Target, single-stranded DNA-binding protein from Leotiomycetes: MFALRRNIPSTLSRNFSTSARNNTFAKLTLIGRLADKPEITATSQGQEIMKYAVGTSTGRGENQKTSWFRVVSFLPEGPQRDFISSLDKGTLVYVEAEAQMNNYQDADGKNRSSMSAVQQRIDVLQFKKPQDASA
Starting nanobody, the first working design, with residues numbered sequentially along the chain: QVKLQESGGGLVQPGGSLRLSCASSVPSRFVAYTGWYRQAPGKQRELVAGIASGGRTSYADSVKGRFTISRDDAKNTVFLQMNSLTTEDTAVYYCNAFVLLNGELGEYWGQGTQVTVSS

Structure prediction before any mutation:
């Protein structure tokens, strides 16, 4: 009739810890335009990171609003990083990122939130052509 | 608490191989980047190899073709396979990771593991 019953908890601690951590996360998916050319900076130990922001727009005309999503990328030195860091403002991109909210109190004791987004994937969907008089 | 545990160091003859491991106490999906650094006596610490959460890798010129960095997400472990070792590879090897935890991106280091290449 009904089959299974239950497991032996002999590995409960290990299974519980691994399963719980692996099963919860937040992923951010964006299609939007680069706010500016991606910027490469270095940590104090010389590890390079790339930072950029992606704008998504809603509404039309004078009611248009843009949301800005700041993304940190650990894409290592190589052809792909060279390509992405060369992209111009306005380039249309697809981005996947691991996201978490940072909730903190500022110096005045007010509750604040910010999002941390770490890139897992970026693809170019449409190049922003140079202002092209000859097209 | 984020902890990184290196293992796999030791003594090896020139031309030999070693595989270093860096086990993380947090799931790999929250590890944005892992880098292997090394520091030989009297020298500055240098980046040897790195792997980003998207799977992209990089290598110092001195180890390209000999070393391979990889990640096993099921084990929350990053490996450094070191082949064709020379005495120039003798150093303490450190695991470094950037981890997104509680909405903050933090930098963490292991304690290091000694690799000695000598005949």
């Amino acid at each position: 009739m009904f089959a299974l019953r239950r497991n032996i908890p002999s590995t409960l601690s290990r299974n519980f810890s691994t399963s719980a951590r692996n099963n919860t996360f937040a992923k951010l998916t964006l299609i939007g335009r680069l706010a500016d050319k991606p910027e490469i900076t270095a940590t104090s130990q010389g590890q390079e990171i790339m930072k950029y922001a992606v704008g998504t727009s809603t509404g039309r005309g004078e009611n248009q609003k843009t949301s800005w999503f700041r993304v940190v990328s650990f894409l290592p030195e190589g052809p792909q990083r060279d390509f992405i860091s060369s992209l111009d403002k306005g380039t249309l991109v697809y981005v996947e990122a691991e996201a978490q909210m940072n909730n903190y109190q500022d110096a005045d004791g007010k509750n604040r939130s910010s999002m941390s987004a770490v890139q897992q994937r970026i693809d170019v969907l449409q190049f922003k052509k140079p202002q092209d008089a000859s097209a | 608490q984020v902890k990184l545990q290196e293992s796999g160091g030791g003594l090896v003859q020139p031309g030999g191989s070693l595989r270093l491991s860096c086990a993380s106490s947090v799931p790999s999906r929250f590890v944005a980047y892992t880098g292997w650094y090394r520091q030989a006596p009297g020298k500055q610490r240098e980046l040897v190899a790195g792997i980003a959460s998207g799977g992209r890798t990089s290598y110092a010129d001195s180890v390209k073709g000999r070393f391979t960095i990889s990640r096993d997400d099921a084990k929350n472990t990053v490996f450094l396979q070191m082949n064709s070792l020379t005495t120039e590879d003798t150093a303490v090897y450190y695991c470094n990771a950037f981890v997104l935890l509680n909405g903050e991106l933090g930098e963490y280091w292991g304690q290091g593991t000694q690799v000695t290449v000598s005949s």
Every structure and every outcome described here comes from computation; none has been measured at the bench.

The mutant with isoleucine in place of Val26, arginine in place of Ala32 and leucine in place of Gly103 should bind the target far less avidly than the working design, which stays unchanged. All three positions lie in the binder's loops. Val26 has no steady contact to lose, but Ala32, in CDR1, sits against the target's Phe74 and Val118, and Gly103, in CDR3, makes backbone hydrogen bonds to the target's Gln100 and Ser116. The model cannot place the mutant reliably. A likely reason is that a large, charged arginine suits the space beside Phe74 and Val118 poorly, though the three substitutions are not separated.

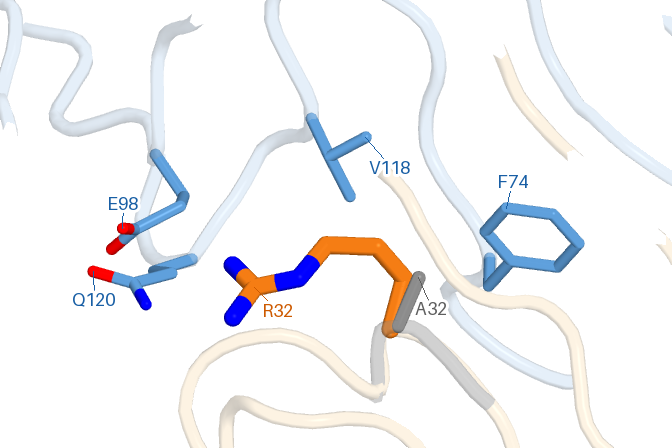
Arginine (orange) in place of the binder's Ala32 (gray), laid onto the earlier design's pose, with the target's Phe74, Glu98, Val118 and Gln120 in blue. In every panel, a dashed line is a polar contact in that particular model; some don't hold up in repeat predictions, and the text doesn't count them.

Phenylalanine in place of Tyr33, applied to this binder, is predicted to yield a far looser binder of the target, so Tyr33 stays. In the working design this CDR1 residue hydrogen-bonds to the target's Gln47 and rests against Gln47 and Phe74. The mutant has no dependable modelled pose. Phenylalanine keeps the aromatic ring but lacks the hydroxyl, so the loss of polarity beside Gln47 is the probable cost.

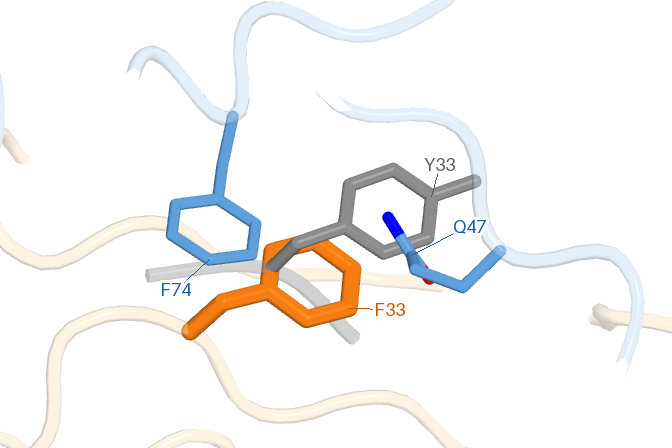
Phenylalanine in place of the binder's Tyr33, with the target's Gln47 and Phe74.

Asparagine in place of Phe30, aspartate in place of Arg56 and threonine in place of Leu100 may together render the binder, relative to the working design, far less potent at binding the target. None is kept. Phe30, in CDR1, lies on the target's Phe25 and Glu98. Arg56, in CDR2, covers Leu75 and Pro76 and hydrogen-bonds to Gln80. Leu100, in CDR3, sits on Glu98 and Gln100, with a backbone hydrogen bond to Gln100. No convincing placement remains in the mutant. Two large hydrophobic side chains have become smaller and polar, which may weaken the packing, but the trial cannot divide the blame.

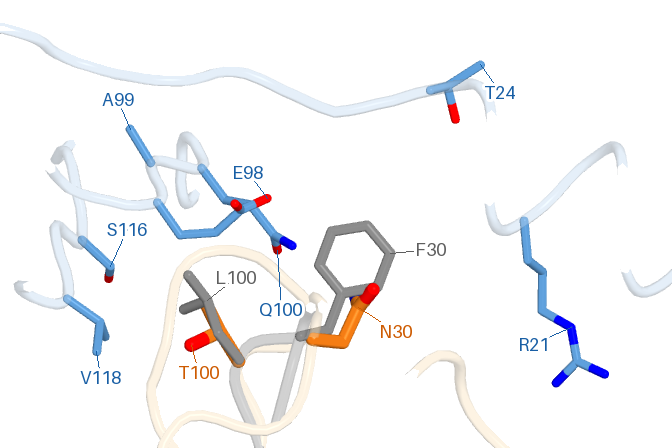
Threonine in place of the binder's Leu100 and asparagine in place of Phe30, laid onto the earlier design's pose, with the target's Arg21, Thr24, Glu98, Ala99, Gln100, Ser116 and Val118.

The mutant with threonine in place of Tyr33 and isoleucine in place of Leu101 should bind the target about as well as the working design, which is retained. Thr33 still touches the target's Gln47 but loses the hydrogen bond and the contact with Phe74. In CDR3, Leu101 only grazes Gln100, whereas Ile101 rests on the target's Asn102. The binder also shifts to a different modelled pose, so the new contact may offset the lost ones; the two effects cannot be told apart.

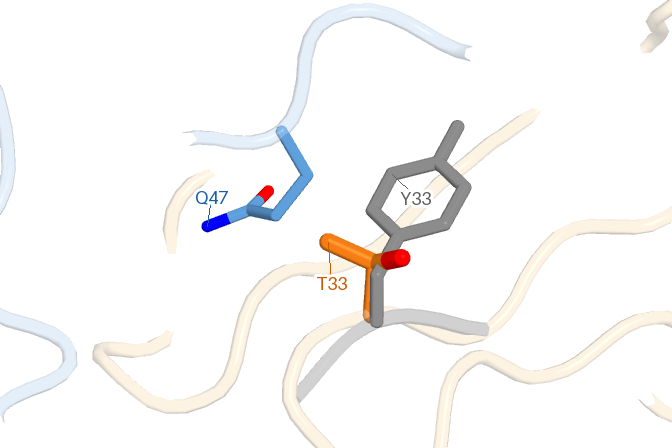
Threonine in place of the binder's Tyr33, with the old binder laid onto the new pose and the target's Gln47 shown.

Aspartate in place of the binder's Asn102, applied to this binder, is predicted to yield a far looser binder of the target, and Asn102 remains. This CDR3 residue uses its backbone to hydrogen-bond to the target's Gln100. The mutant loses its reliable pose. The substitution changes little in size but adds a negative charge, which is the likeliest source of the trouble.

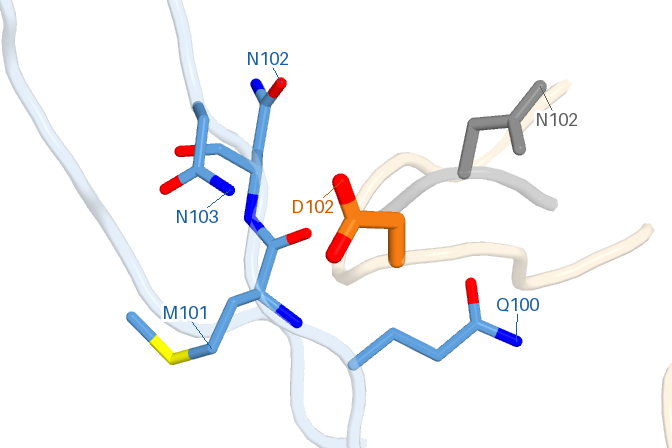
Aspartate in place of the binder's Asn102, laid onto the earlier design's pose, with the target's Gln100, Met101, Asn102 and Asn103.

Leucine in place of Ala32 and arginine in place of Glu104 may together render the binder, relative to the working design, far less potent at binding the target. Both original residues stay. Ala32 fits against the target's Phe74 and Val118, while Glu104, in CDR3, rests on the target's Asn102. Neither contact survives in a trustworthy model. Leucine is hydrophobic, like its neighbors, so its extra bulk may be the problem at position 32; the charge reversal at 104 could equally contribute.

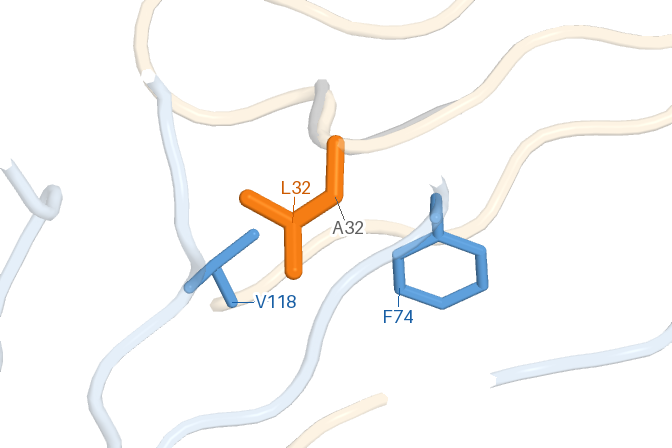
Leucine in place of the binder's Ala32, laid onto the earlier design's pose, with the target's Phe74 and Val118.

The mutant with serine in place of Leu100, methionine in place of Asn102 and glutamine in place of Gly103 should bind the target far less avidly than the working design, which carries on unaltered. These three CDR3 neighbors all make backbone hydrogen bonds to the target's Gln100; Gly103 also reaches Ser116 this way, and Leu100 packs against Glu98 and Gln100. The mutant's placement is not credible. Changing three adjacent residues probably disturbs the backbone they share, but no single substitution can be singled out.

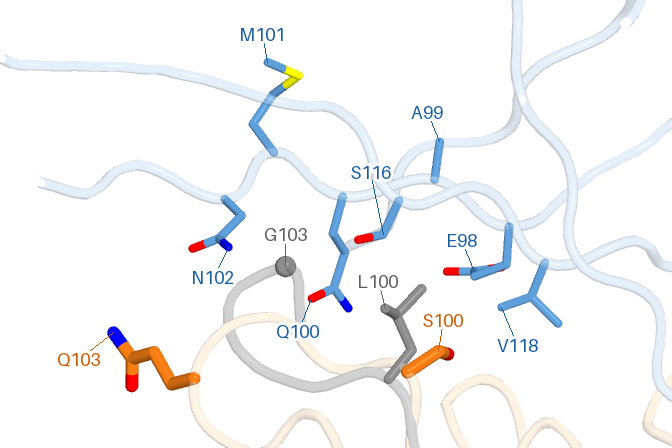
Serine in place of the binder's Leu100 and glutamine in place of Gly103, laid onto the earlier design's pose, with the target's Glu98, Ala99, Gln100, Met101, Asn102, Ser116 and Val118.

Glycine in place of Tyr33 and leucine in place of Gly103, applied to this binder, are predicted to yield a far looser binder of the target. Neither is adopted. Glycine strips away the side chain that meets Gln47 and Phe74, while leucine adds one where the backbone bonds to Gln100 and Ser116. The model finds no stable arrangement. Losing the aromatic ring and crowding the CDR3 backbone are both plausible causes.

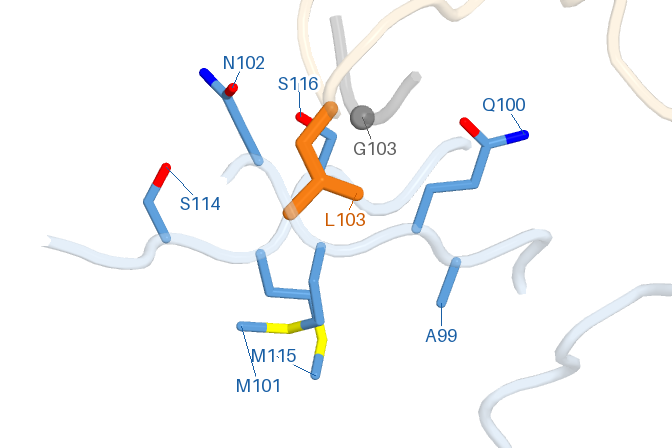
Leucine in place of the binder's Gly103, laid onto the earlier design's pose, with the target's Ala99, Gln100, Met101, Asn102, Ser114, Met115 and Ser116.

Serine in place of Arg29 and arginine in place of Glu104 may together render the binder, relative to the working design, far less potent at binding the target. The original pair is kept. Arg29, in CDR1, lies on the target's Phe25 and forms a salt bridge with Glu98; Glu104 touches the target's Asn102. The mutant cannot be placed with confidence. Uncharged serine cannot form that salt bridge, which probably matters, although the change at 104 clouds the comparison.

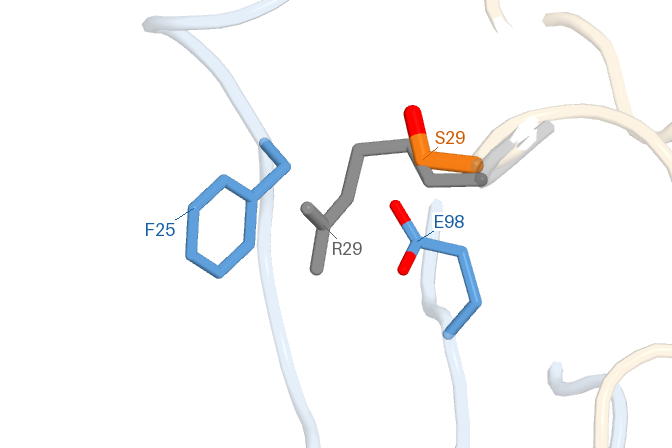
Serine in place of the binder's Arg29, laid onto the earlier design's pose, with the target's Phe25 and Glu98.

The mutant with valine in place of Pro27 and lysine in place of Arg56 should bind the target more avidly than the working design, and it becomes the new one. In CDR1, Pro27 only brushes the target's Asn22, while Val27 sits more firmly against it. In CDR2, Lys56 preserves the contacts with Leu75 and Pro76 and the hydrogen bond to Gln80. The firmer contact at 27 may help, but the gain belongs to the pair.

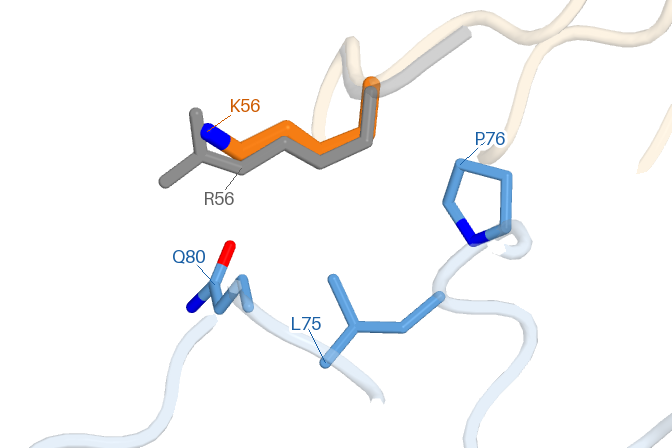
Lysine in place of the binder's Arg56, with the target's Leu75, Pro76 and Gln80.

Asparagine in place of Ser53, applied to this binder, is predicted to yield a looser binder of the target, so Ser53 is retained. This CDR2 residue lies lightly beside the target's Gln119 and Gln120. Asn53 instead meets Phe74, and the whole binder adopts a different pose. A polar amide is a poor partner for an aromatic ring, which may explain part of the loss.

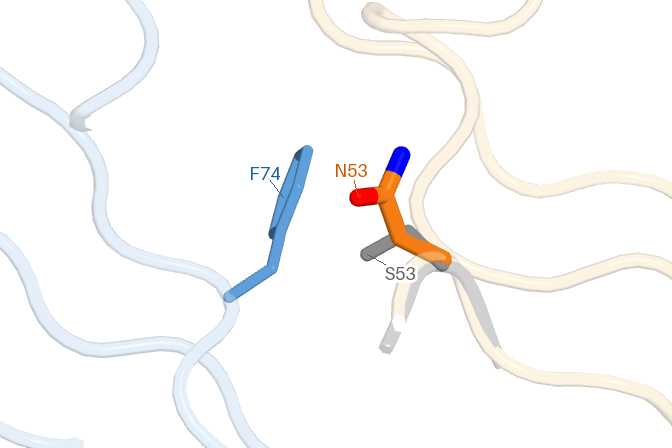
Asparagine in place of the binder's Ser53, with the old binder laid onto the new pose and the target's Phe74 shown.

Leucine in place of Arg29, asparagine in place of Phe30 and phenylalanine in place of Ser58 may together render the binder, relative to the working design, far less potent at binding the target. None is carried forward. Arg29 contacts Phe25 and Glu98 and holds the salt bridge to Glu98; Phe30 covers the same two target residues; Ser58, in CDR2, rests on Pro76. No dependable pose remains. Leucine keeps some bulk but no charge, so losing the salt bridge is a reasonable suspect among three.

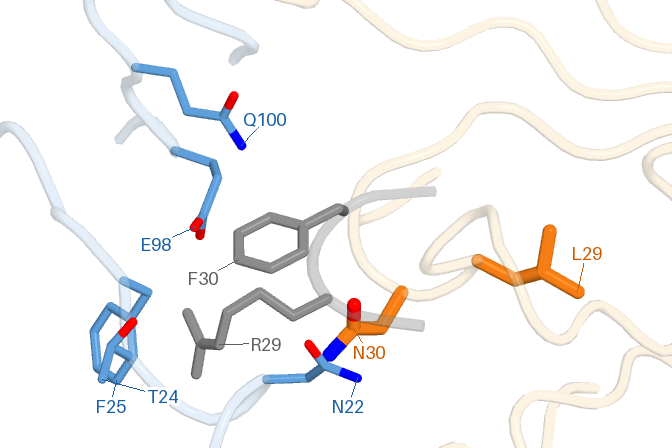
Asparagine in place of the binder's Phe30 and leucine in place of Arg29, laid onto the earlier design's pose, with the target's Asn22, Thr24, Phe25, Glu98 and Gln100.

The mutant with glutamine in place of Gly103 should bind the target far less avidly than the working design, which keeps its glycine. The backbone hydrogen bonds to Gln100 and Ser116 disappear. In a changed pose, residue 103 bonds through its backbone to the target's Lys51 and packs against Arg70. Here the substitution stands alone: the added side chain probably cannot be accommodated in the original arrangement.

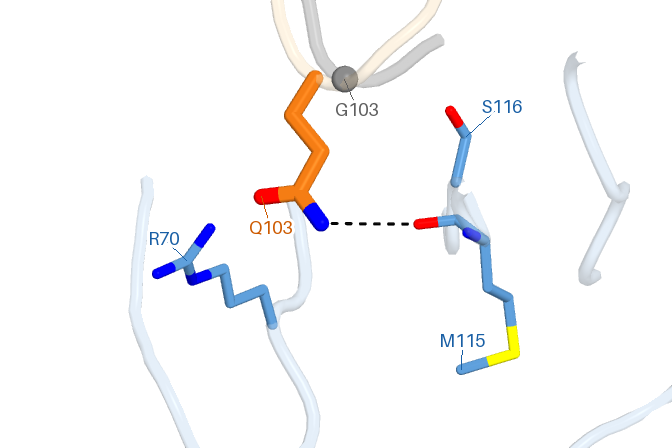
Glutamine in place of the binder's Gly103, with the old binder laid onto the new pose and the target's Arg70, Met115 and Ser116 shown.

Leucine in place of Gly103, applied to this binder, is predicted to yield a looser binder of the target, and Gly103 stays. Leu103 also gives up Gln100 and Ser116 for a backbone hydrogen bond to Lys51 and packing on Arg70, again in a different pose. Since a polar and a hydrophobic side chain both displace the binder, size seems a likelier problem than polarity.

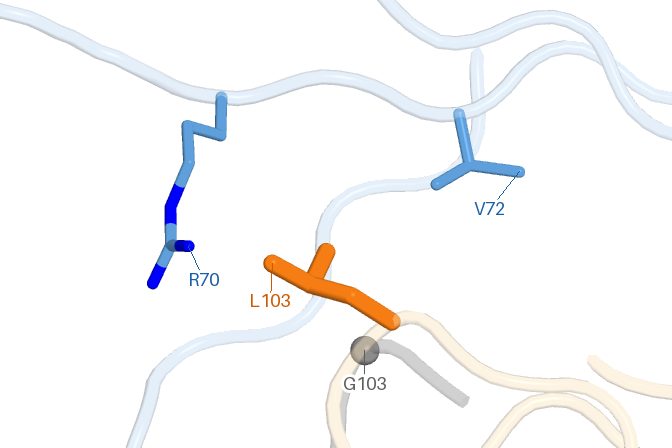
Leucine in place of the binder's Gly103, with the old binder laid onto the new pose and the target's Arg70 and Val72 shown.

Aspartate in place of Lys56 may render the binder, relative to the working design, more potent at binding the target, and Asp56 is carried forward. It still rests on Leu75 and Pro76 but gives up the hydrogen bond to Gln80. The listed contacts therefore do not explain the gain.

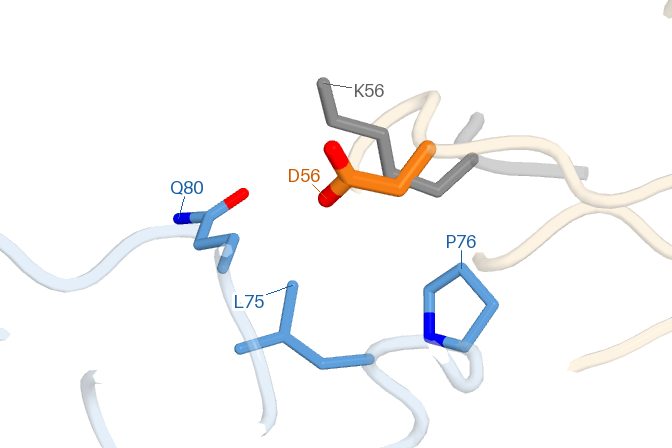
Aspartate in place of the binder's Lys56, with the target's Leu75, Pro76 and Gln80.

The mutant with proline in place of Val27, arginine in place of Asp56 and arginine in place of Leu101 should bind the target far less avidly than the working design, which is left as it was. Pro27 packs on Asn22, and Arg56 regains the hydrogen bond to Gln80 while losing Leu75. Arg101 grazes Gln100, as Leu101 did. Elsewhere, Ser53 loses a hydrogen bond to Gln120. These modest changes do not account for so large a drop.

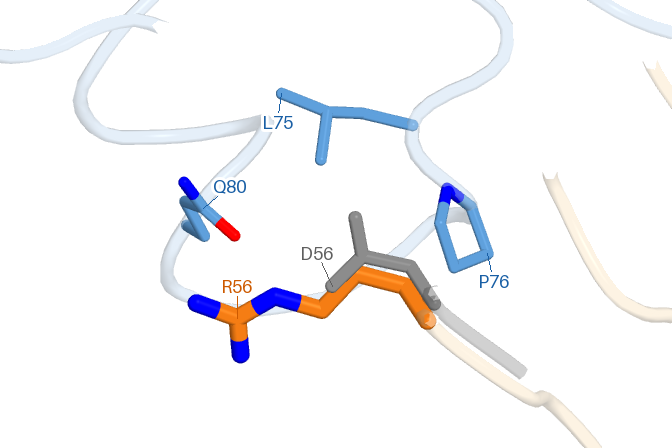
Arginine in place of the binder's Asp56, with the target's Leu75, Pro76 and Gln80.

Leucine in place of Val27, asparagine in place of Ser53 and tryptophan in place of Phe98, applied to this binder, are predicted to yield a tighter binder of the target, and all three are carried forward. Leu27 packs on Asn22. Asn53 now rests on Gln120, in place of serine's hydrogen bond to it. In CDR3, Trp98 keeps phenylalanine's contacts with Thr43, Gln47 and Phe74. Glu104 loses its hydrogen bond to the target's Asn102. Tryptophan's larger aromatic surface may help, but the credit is shared.

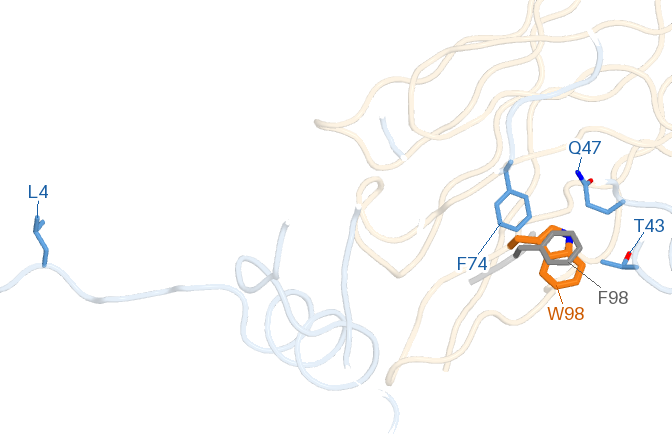
Tryptophan in place of the binder's Phe98, with the target's Leu4, Thr43, Gln47 and Phe74.

This last mutant is the best design overall, predicted to bind far more tightly than the starting nanobody: QVKLQESGGGLVQPGGSLRLSCASSVLSRFVAYTGWYRQAPGKQRELVAGIANGGDTSYADSVKGRFTISRDDAKNTVFLQMNSLTTEDTAVYYCNAWVLLNGELGEYWGQGTQVTVSS

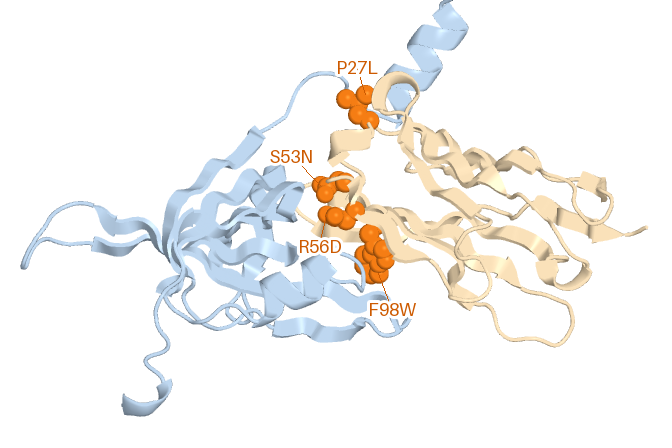
The whole final complex, with the target in pale blue, the binder in pale orange and the side chains that differ from the start as orange spheres.

What this target wants, as far as the predictions show, is a CDR3 that keeps its backbone hydrogen bonds to Gln100 and Ser116. Glycine is favored at 103, where leucine and glutamine each do harm alone. Asparagine is favored at 102, where aspartate alone is costly. Leucine is the safer choice at 100, although its polar replacements were tried only in company.

Around the target's Phe74, the predictions favor a broad aromatic residue at 98 and a small alanine at 32, though both lessons come from combined substitutions. Tyrosine suits position 33: phenylalanine fails alone, while threonine is tolerated only alongside another change and in a shifted pose. Near Phe25 and Glu98, a positive arginine at 29 and an aromatic phenylalanine at 30 look worth keeping, again with the doubt that comes from grouped trials.

The edge of the site is more forgiving. A hydrophobic side chain at 27 appears in both improved combinations that change it. Aspartate at 56 is favored over lysine on its own, for reasons the contacts leave open. Asparagine at 53 depends on its surroundings, unfavorable alone yet part of the best design. The main things to avoid are side chains at 103, added charge at 102, bulk at 32 and the loss of the hydroxyl at 33.